# Substitutions in a minibinder against Cmr5

The target was the CRISPR type III-B/RAMP module-associated protein Cmr5 from Candidatus Aenigmatarchaeota archaeon.

Target sequence: MKPQKNNKGNEVRRRKTVGFSSSKGDVTKAQDLALAVTNLISLEEHLAFTAMKTGNSDFHEMAKAVRKIRIMCLRNLIGEPAGELWCSSKHALSAMMRLFEVASKEEGKKCEEYMKAAFDLYQLFWLFKEIGNDGTKTKKA

Starting binder: SPEAEEILDKIRKTLAEAKEAVKKGGLFSPESIRYIDQIMDLLREFRDKGFSDEDNQELARIL

Co-folded model of the target and the binder:
Amino acid sequence: MKPQKNNKGNEVRRRKTVGFSSSKGDVTKAQDLALAVTNLISLEEHLAFTAMKTGNSDFHEMAKAVRKIRIMCLRNLIGEPAGELWCSSKHALSAMMRLFEVASKEEGKKCEEYMKAAFDLYQLFWLFKEIGNDGTKTKKA
Amino acid sequence: SPEAEEILDKIRKTLAEAKEAVKKGGLFSPESIRYIDQIMDLLREFRDKGFSDEDNQELARIL
Repeated sequence: MKPQKNNKGNEVRRRKTVGFSSSKGDVTKAQDLALAVTNLISLEEHLAFTAMKTGNSDFHEMAKAVRKIRIMCLRNLIGEPAGELWCSSKHALSAMMRLFEVASKEEGKKCEEYMKAAFDLYQLFWLFKEIGNDGTKTKKA
Repeated sequence: SPEAEEILDKIRKTLAEAKEAVKKGGLFSPESIRYIDQIMDLLREFRDKGFSDEDNQELARIL
């Protein structure tokens, strides 16, 4: 999610309030989708680890099902990019989630450092999407 | 704010240059990495300044 940080419940007021639906797409929807992908990556990893720990292949099958959903969601978010962008985007979101988790177990300056690093990765994800997923680099006919 | 808009303009310009660098040499070329680094520095500056919700939403539209 692009960092909104406010929890004021600015109920509908999108900034600018211009109402055009095509300006870079729906920012709120894209932010929600990025967070969903982040959670799906985490779920996928936990299920895979659970399968290894228990020896129960049902968890592996569950992880495969989650992977399919995560792939569809990430594709909807960043399109069909080169493999370097796909991997970088997935890992940036995954690392961000891990850093938020670590920060929640720290205090003071250390917590702040990890939160800033996590936020940097979130913004890096959006940067990757913006500069690497411009599939219109070839001119339109 | 005028200060936020100045940083946002730098981000917009550097984004345009980064897109050209990625097209030319790929996301991880030395030139692309240099622009990514510059944009990340601008993003950190923007965050640390504590600008308004309206300014932050404009940043969100740029990215």

All structures and binding outcomes here came from prediction, and none was measured.

## Step 1: G26R+R44K+I62Q

In the starting binder, loop residue G26 had no stable contact, R44 packed against target D120 and formed a salt bridge with it, and I62 grazed target E130. The substitutions were expected to hurt badly, so the start remained the current lead. K44 kept the bridge without the packing, Q62 still grazed E130, and R26 just reached target E84. Losing a flexible loop glycine may have mattered, but it was not tested alone.

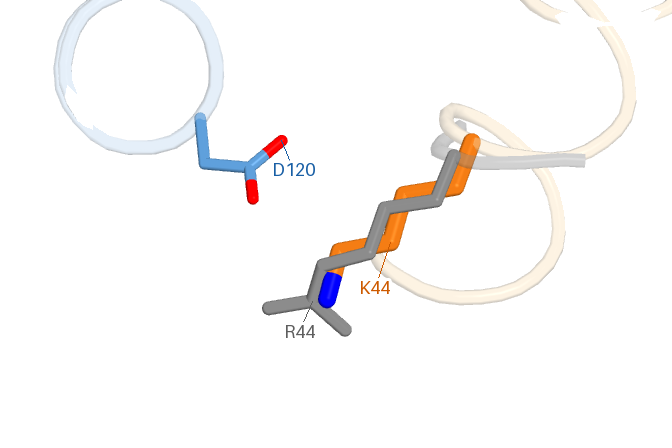
R44K beside target D120, with the old side chain gray, the new one orange and target residues blue. In every panel, a dashed line is a polar contact in that particular model; the text counts only contacts that most of the models share.

## Step 2: L27I+D48L

The binder's L27 sat in a loop against target E84, L85, F128 and I131, while D48 brushed target K116. Predicted binding hardly moved, and the pair was dropped. I27 lost E84 but kept the hydrophobic partners, which apparently sufficed. L48 made no lasting contact.

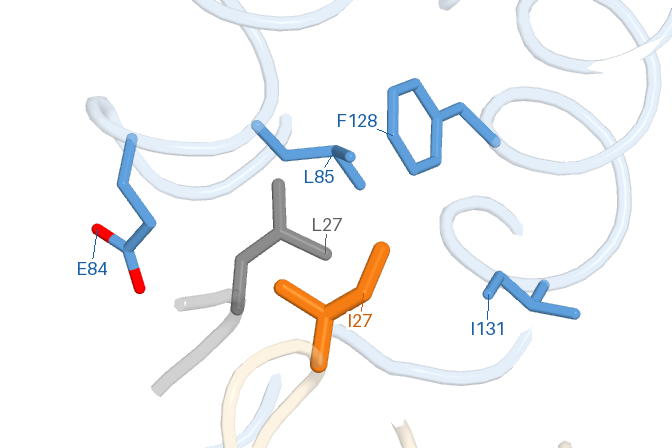
L27I among target E84, L85, F128 and I131.

## Step 3: V22K+G26R+R47L

V22 rested on target I131, and G26 had no partner. R47 lay against target K116 and F119 and formed a salt bridge with D120. This combination was expected to hurt severely. No reliable bound arrangement emerged, so removal of the arginine's charge was only one possible cause.

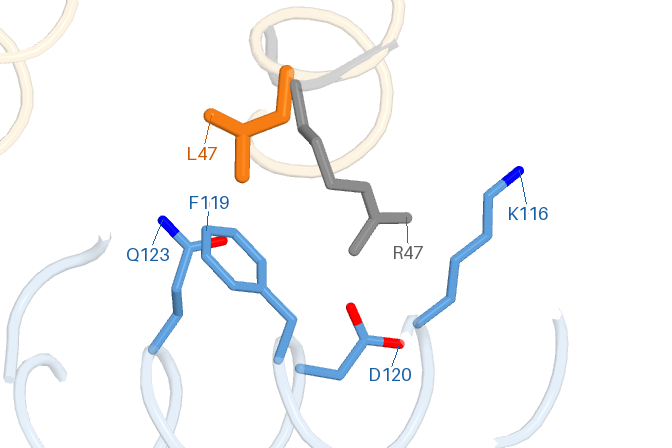
R47L overlaid on the earlier pose, near target K116, F119, D120 and Q123.

## Step 4: D53S

D53, on the binder's third helix, had no consistent target contact. Serine was expected to make little difference and was not retained. It found no partner either, which probably explained the tolerance.

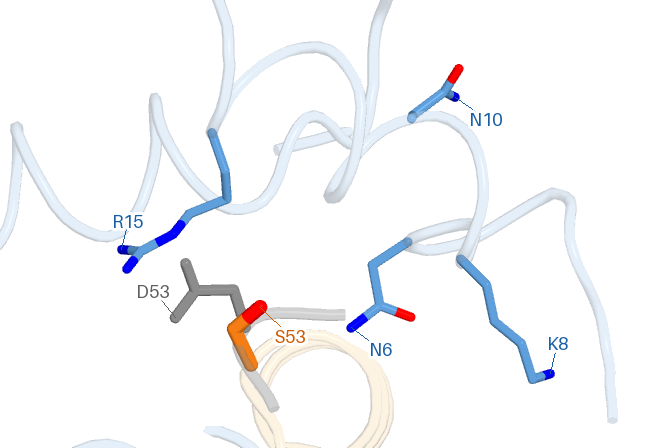
D53S with target N6, K8, N10 and R15.

## Step 5: V22D

V22, on the first helix, packed against target I131. Aspartate came out about even in the prediction, leaving the current lead unchanged. D22 still touched I131, suggesting that this contact did not require a hydrophobic side chain.

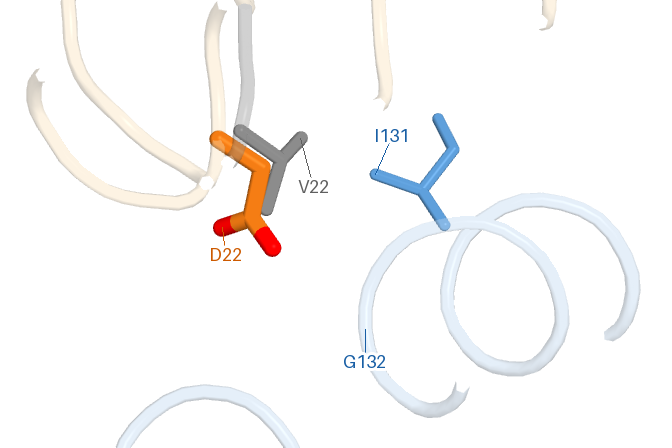
V22D beside target I131 and G132.

## Step 6: D53E+I62L

D53 was free of the target, and I62 only skimmed target E130. The pair was expected neither to help nor to hurt, and was set aside. Both conservative replacements reproduced the old contact pattern, as might be expected at peripheral positions.

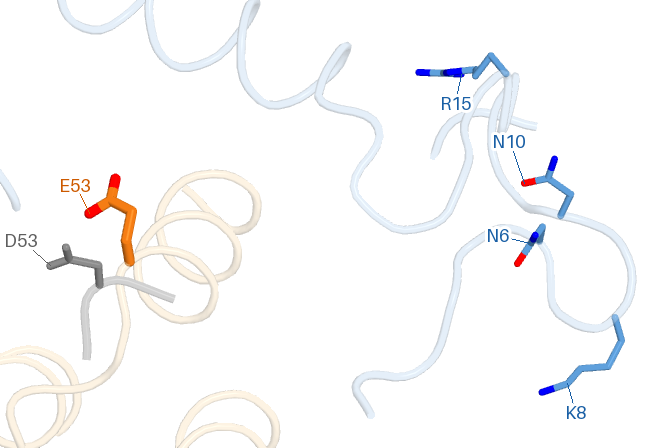
D53E with target N6, K8, N10 and R15.

## Step 7: L27F+L59M

L27 lay against target E84, L85, F128 and I131, and L59 lightly touched target Q123. Together the substitutions were expected to hurt. F27 kept all but E84, and M59 stayed marginal. Isoleucine had lost E84 without penalty, so the contacts did not explain this decline.

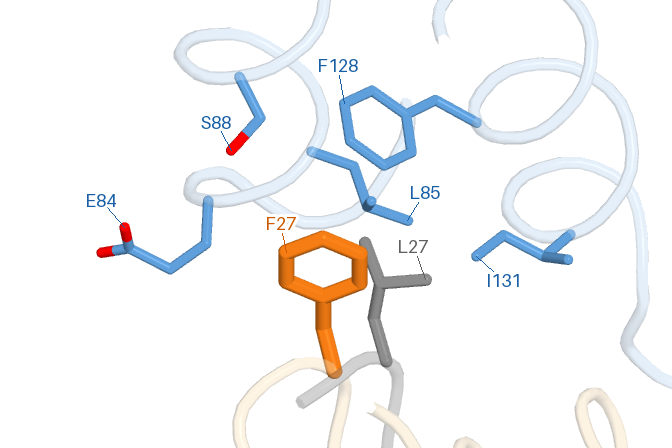
L27F among target E84, L85, S88, F128 and I131.

## Step 8: R47Y

R47, on the second helix, combined packing against target K116 and F119 with a salt bridge to D120. Tyrosine was expected to hurt. Its ring met target F119 and Q123 but gave up K116 and the bridge, suggesting that aromatic packing could not replace a positive charge near D120.

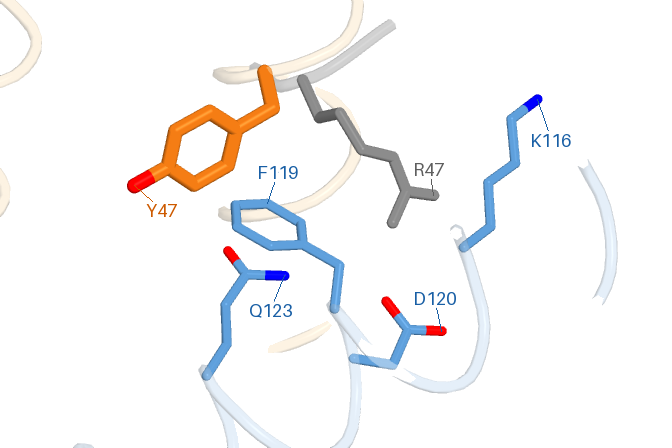
R47Y near target K116, F119, D120 and Q123.

## Step 9: L15A

L15, on the first helix, leaned on target E130 and I131. Trimming it left predicted binding much the same, and leucine stayed. A15 only grazed I131, so the larger side chain probably contributed little.

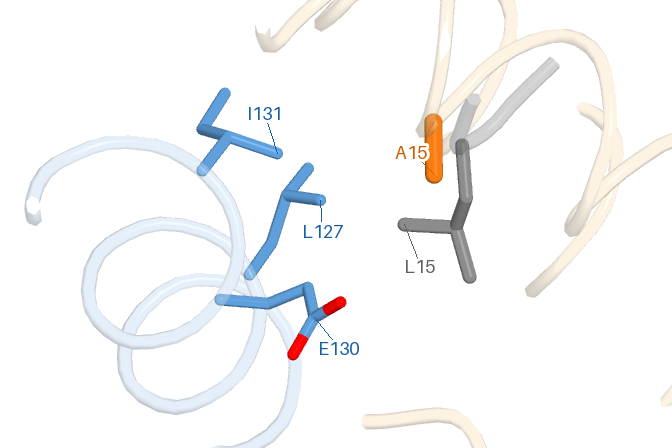
L15A near target L127, E130 and I131.

## Step 10: K23R+R44I

K23 had no stable partner, whereas R44 both packed and paired its charge with target D120. These substitutions were expected to help, and the variant became the current lead. R23 formed a salt bridge with target D134, while I44 kept only the packing on D120. The bridge from position 44 thus looked dispensable, although either substitution could have supplied the gain.

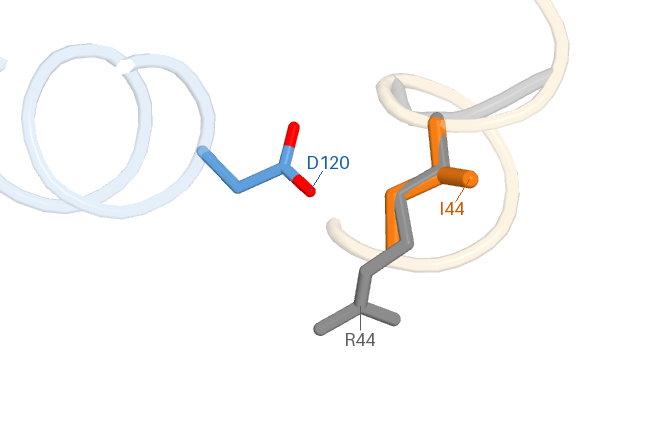
R44I beside target D120, with the old binder overlaid on the new pose.

## Step 11: R61M+L63E

R61 made no regular contact, and the binder's terminal L63 covered target W126 and L127. Against the new current lead, the pair was expected to hurt greatly. The binder shifted, M61 met target S23, and E63 kept W126 but lost L127. A carboxylate plausibly suited this hydrophobic patch poorly, though R61M may have contributed.

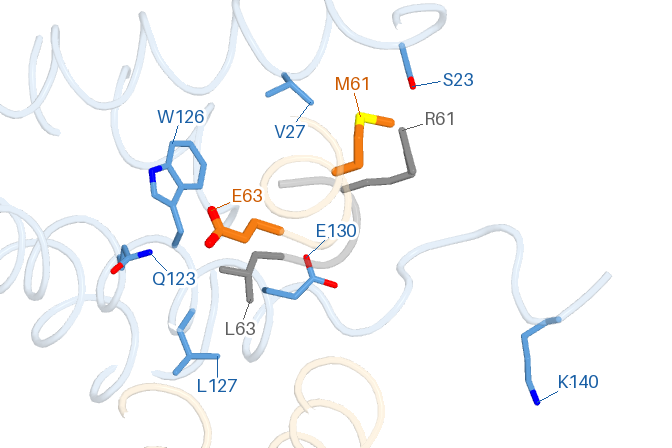
R61M+L63E with target residues including S23, V27, W126 and L127.

## Step 12: D9N+Q57L+A60Q

Neither D9 nor Q57 engaged the target consistently, and A60 just reached target Q31. The trio was expected to help, and all three were carried forward. L57 packed against target K24 and V27, Q60 hydrogen-bonded to target Q123, and N9 remained unengaged. The likeliest reason was a broader grip by the third helix, with leucine offering nonpolar surface and glutamine a longer polar reach.

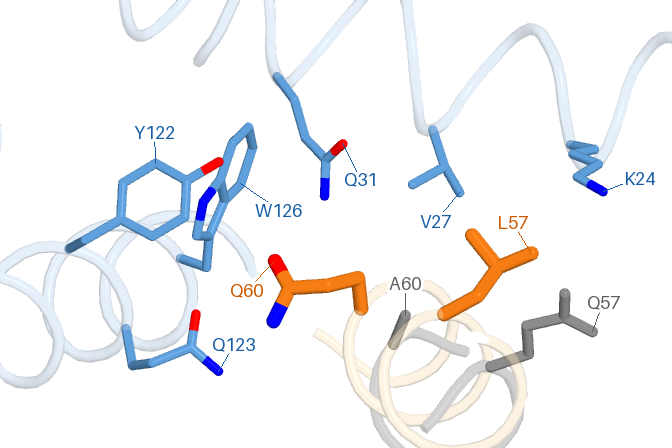
Q57L+A60Q with target residues including K24, V27, Q31 and Q123.

## Step 13: L27A+L63Q

L27 now packed against target E84, L85 and F128, with a backbone hydrogen bond to E84. L63 still covered target W126 and L127. Replacing both leucines was expected to hurt. A27 retained only L85 and Q63 only W126, and this thinner hydrophobic packing probably outweighed contacts gained elsewhere.

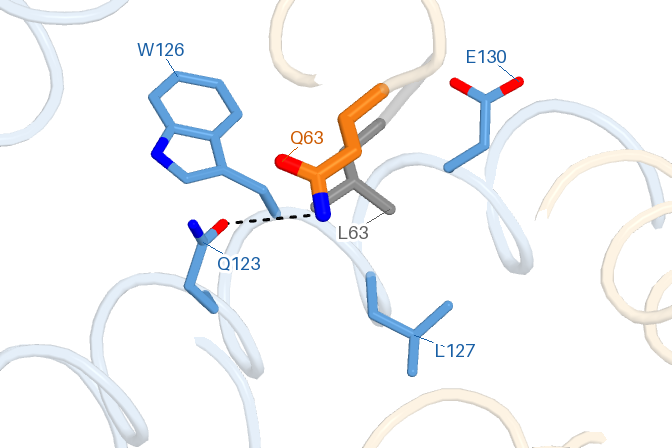
L63Q near target Q123, W126, L127 and E130.

## Step 14: I36E+Q60L

I36, on the second helix, touched target I131, while Q60 hydrogen-bonded to target Q123. The expected harm was large, and the variant could not be placed with confidence. A charge facing hydrophobic surface and a leucine side chain unable to hydrogen-bond were both plausible causes.

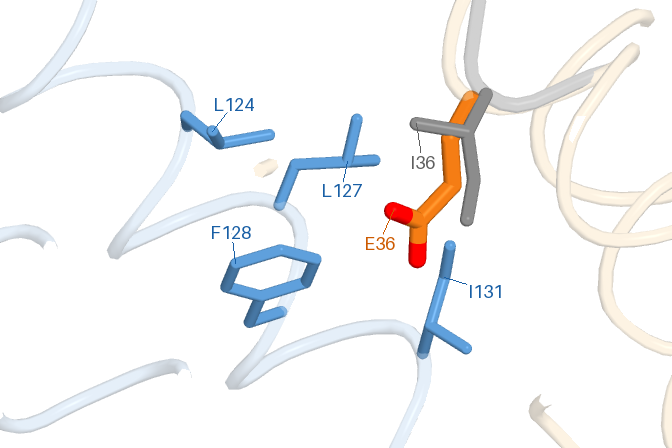
I36E overlaid on the earlier pose, near target L124, L127, F128 and I131.

## Step 15: L27N+L43E+L57K

L27 contacted target E84, L85 and F128, L43 brushed target Q123, and L57 lay on target K24 and V27. Making all three polar was expected to hurt heavily. No dependable complex was modelled. The changes may have removed interface packing or weakened the binder's own fold.

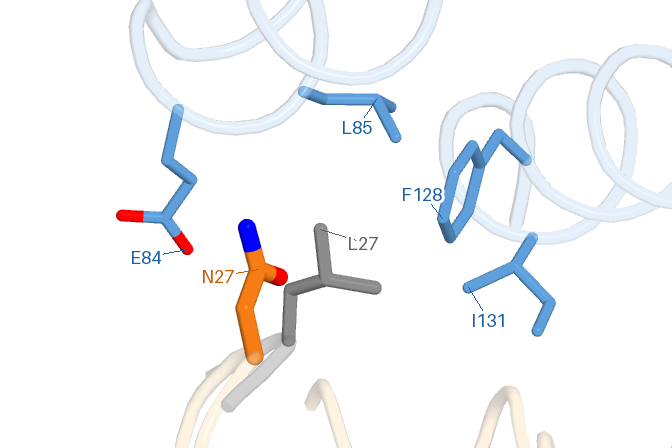
L27N overlaid on the earlier pose, near target E84, L85, F128 and I131.

## Step 16: A16P

A16 sat in the first helix without a persistent target contact. Proline was expected to help, and it joined the current lead. P16 made no steady contact either, but the binder's K19 regained packing against target I131. Proline usually disrupts helices, so a small backbone adjustment was conceivable, though the contacts offered no firm explanation.

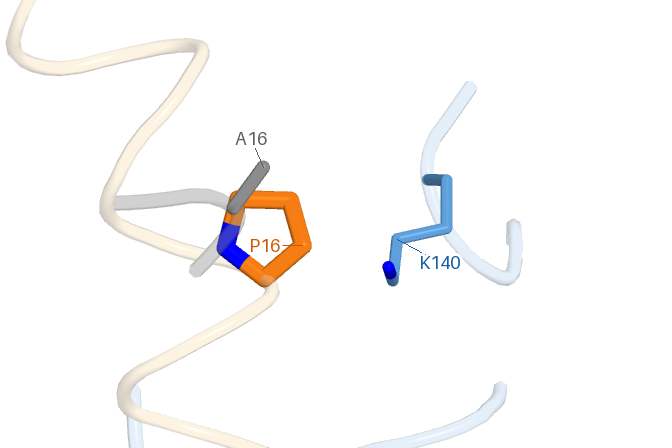
A16P with target K140.

## Step 17: K19R+L27F+D48E

K19 packed against target E130 and I131 and formed a salt bridge with E130. L27 touched target E84, L85 and F128, and D48 skimmed target K116. The set was expected to hurt. R19 kept the bridge but lost its E130 packing, F27 added target S88, and E48 gained a salt bridge to K116. The added contacts left the decline unexplained, although both variants carrying F27 had fared worse, hinting at a poor fit for the ring.

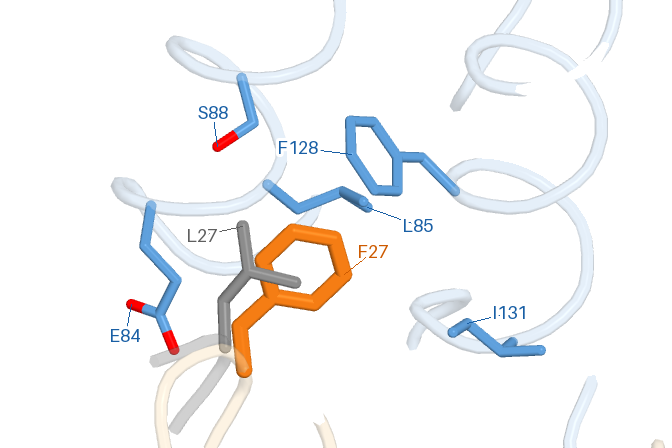
L27F against target E84, L85, S88, F128 and I131.

## Step 18: F28Y+D48N+L63Y

Loop residue F28 rested on target E84, D48 grazed target K116, and L63 covered target W126 and L127. These substitutions were expected to hurt and were discarded. Y28 added a hydrogen bond to target S88, Y63 extended to target E130, and N48 disengaged. The binder's Q60 also lost its hydrogen bond to target Q123, which may have offset the additions.

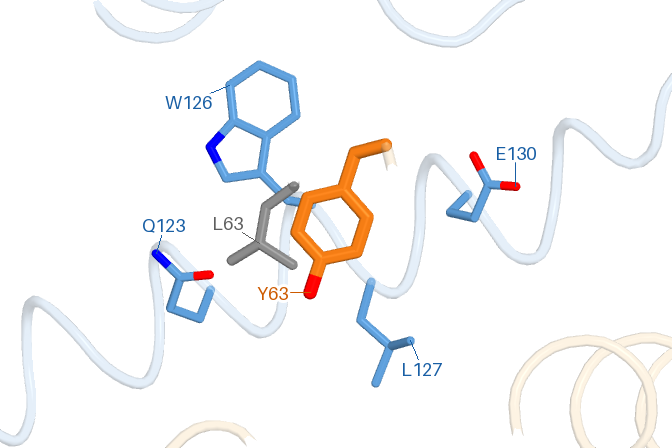
L63Y near target Q123, W126, L127 and E130.

## The resulting design

The best design came from step 16 and carried D9N+A16P+K23R+R44I+Q57L+A60Q. It was predicted to bind far better than the start, with a confidently modelled interface. In that model, R61 hydrogen-bonded to the backbone of target S22, while R23 and I44 were no longer among the main contacts.

Final binder: SPEAEEILNKIRKTLPEAKEAVRKGGLFSPESIRYIDQIMDLLIEFRDKGFSDEDNLELQRIL

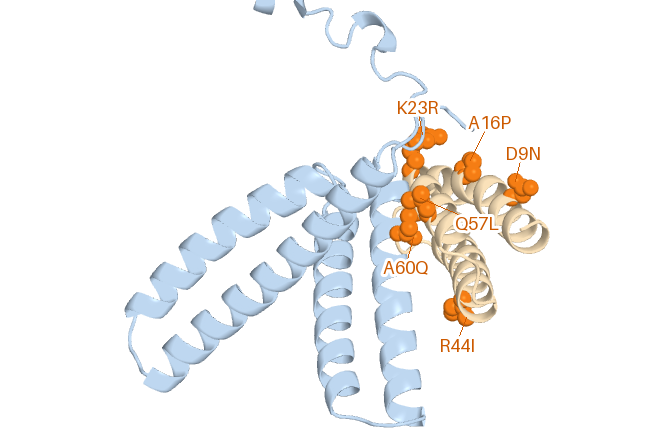
The final complex, with the target pale blue, the binder pale orange and side chains changed from the start as orange spheres.

## What this target wants from a binder

The predictions favored hydrophobic coverage of target L85, L124, W126, L127, F128 and I131, supplied by binder L27, I36, I39, M40 and L63, although I39 and M40 were never varied. Position 27 did best with leucine or isoleucine, and every variant replacing L63 fared worse, always alongside other substitutions.

Around that patch, they favored arginine at binder position 47 for target D120, while K19 paired with target E130. On the third helix, the preferred combination was a nonpolar L57 against target K24 and V27 and a hydrogen-bonding Q60 facing target Q123. P16 was favored for unclear reasons, and positions 15, 22 and 53 tolerated the single substitutions tried.

The predictions argued against combinations that put charge at binder positions 36 or 63, made position 27 small, polar or aromatic, or replaced G26 with arginine. Extra contacts alone did not reliably improve expected binding.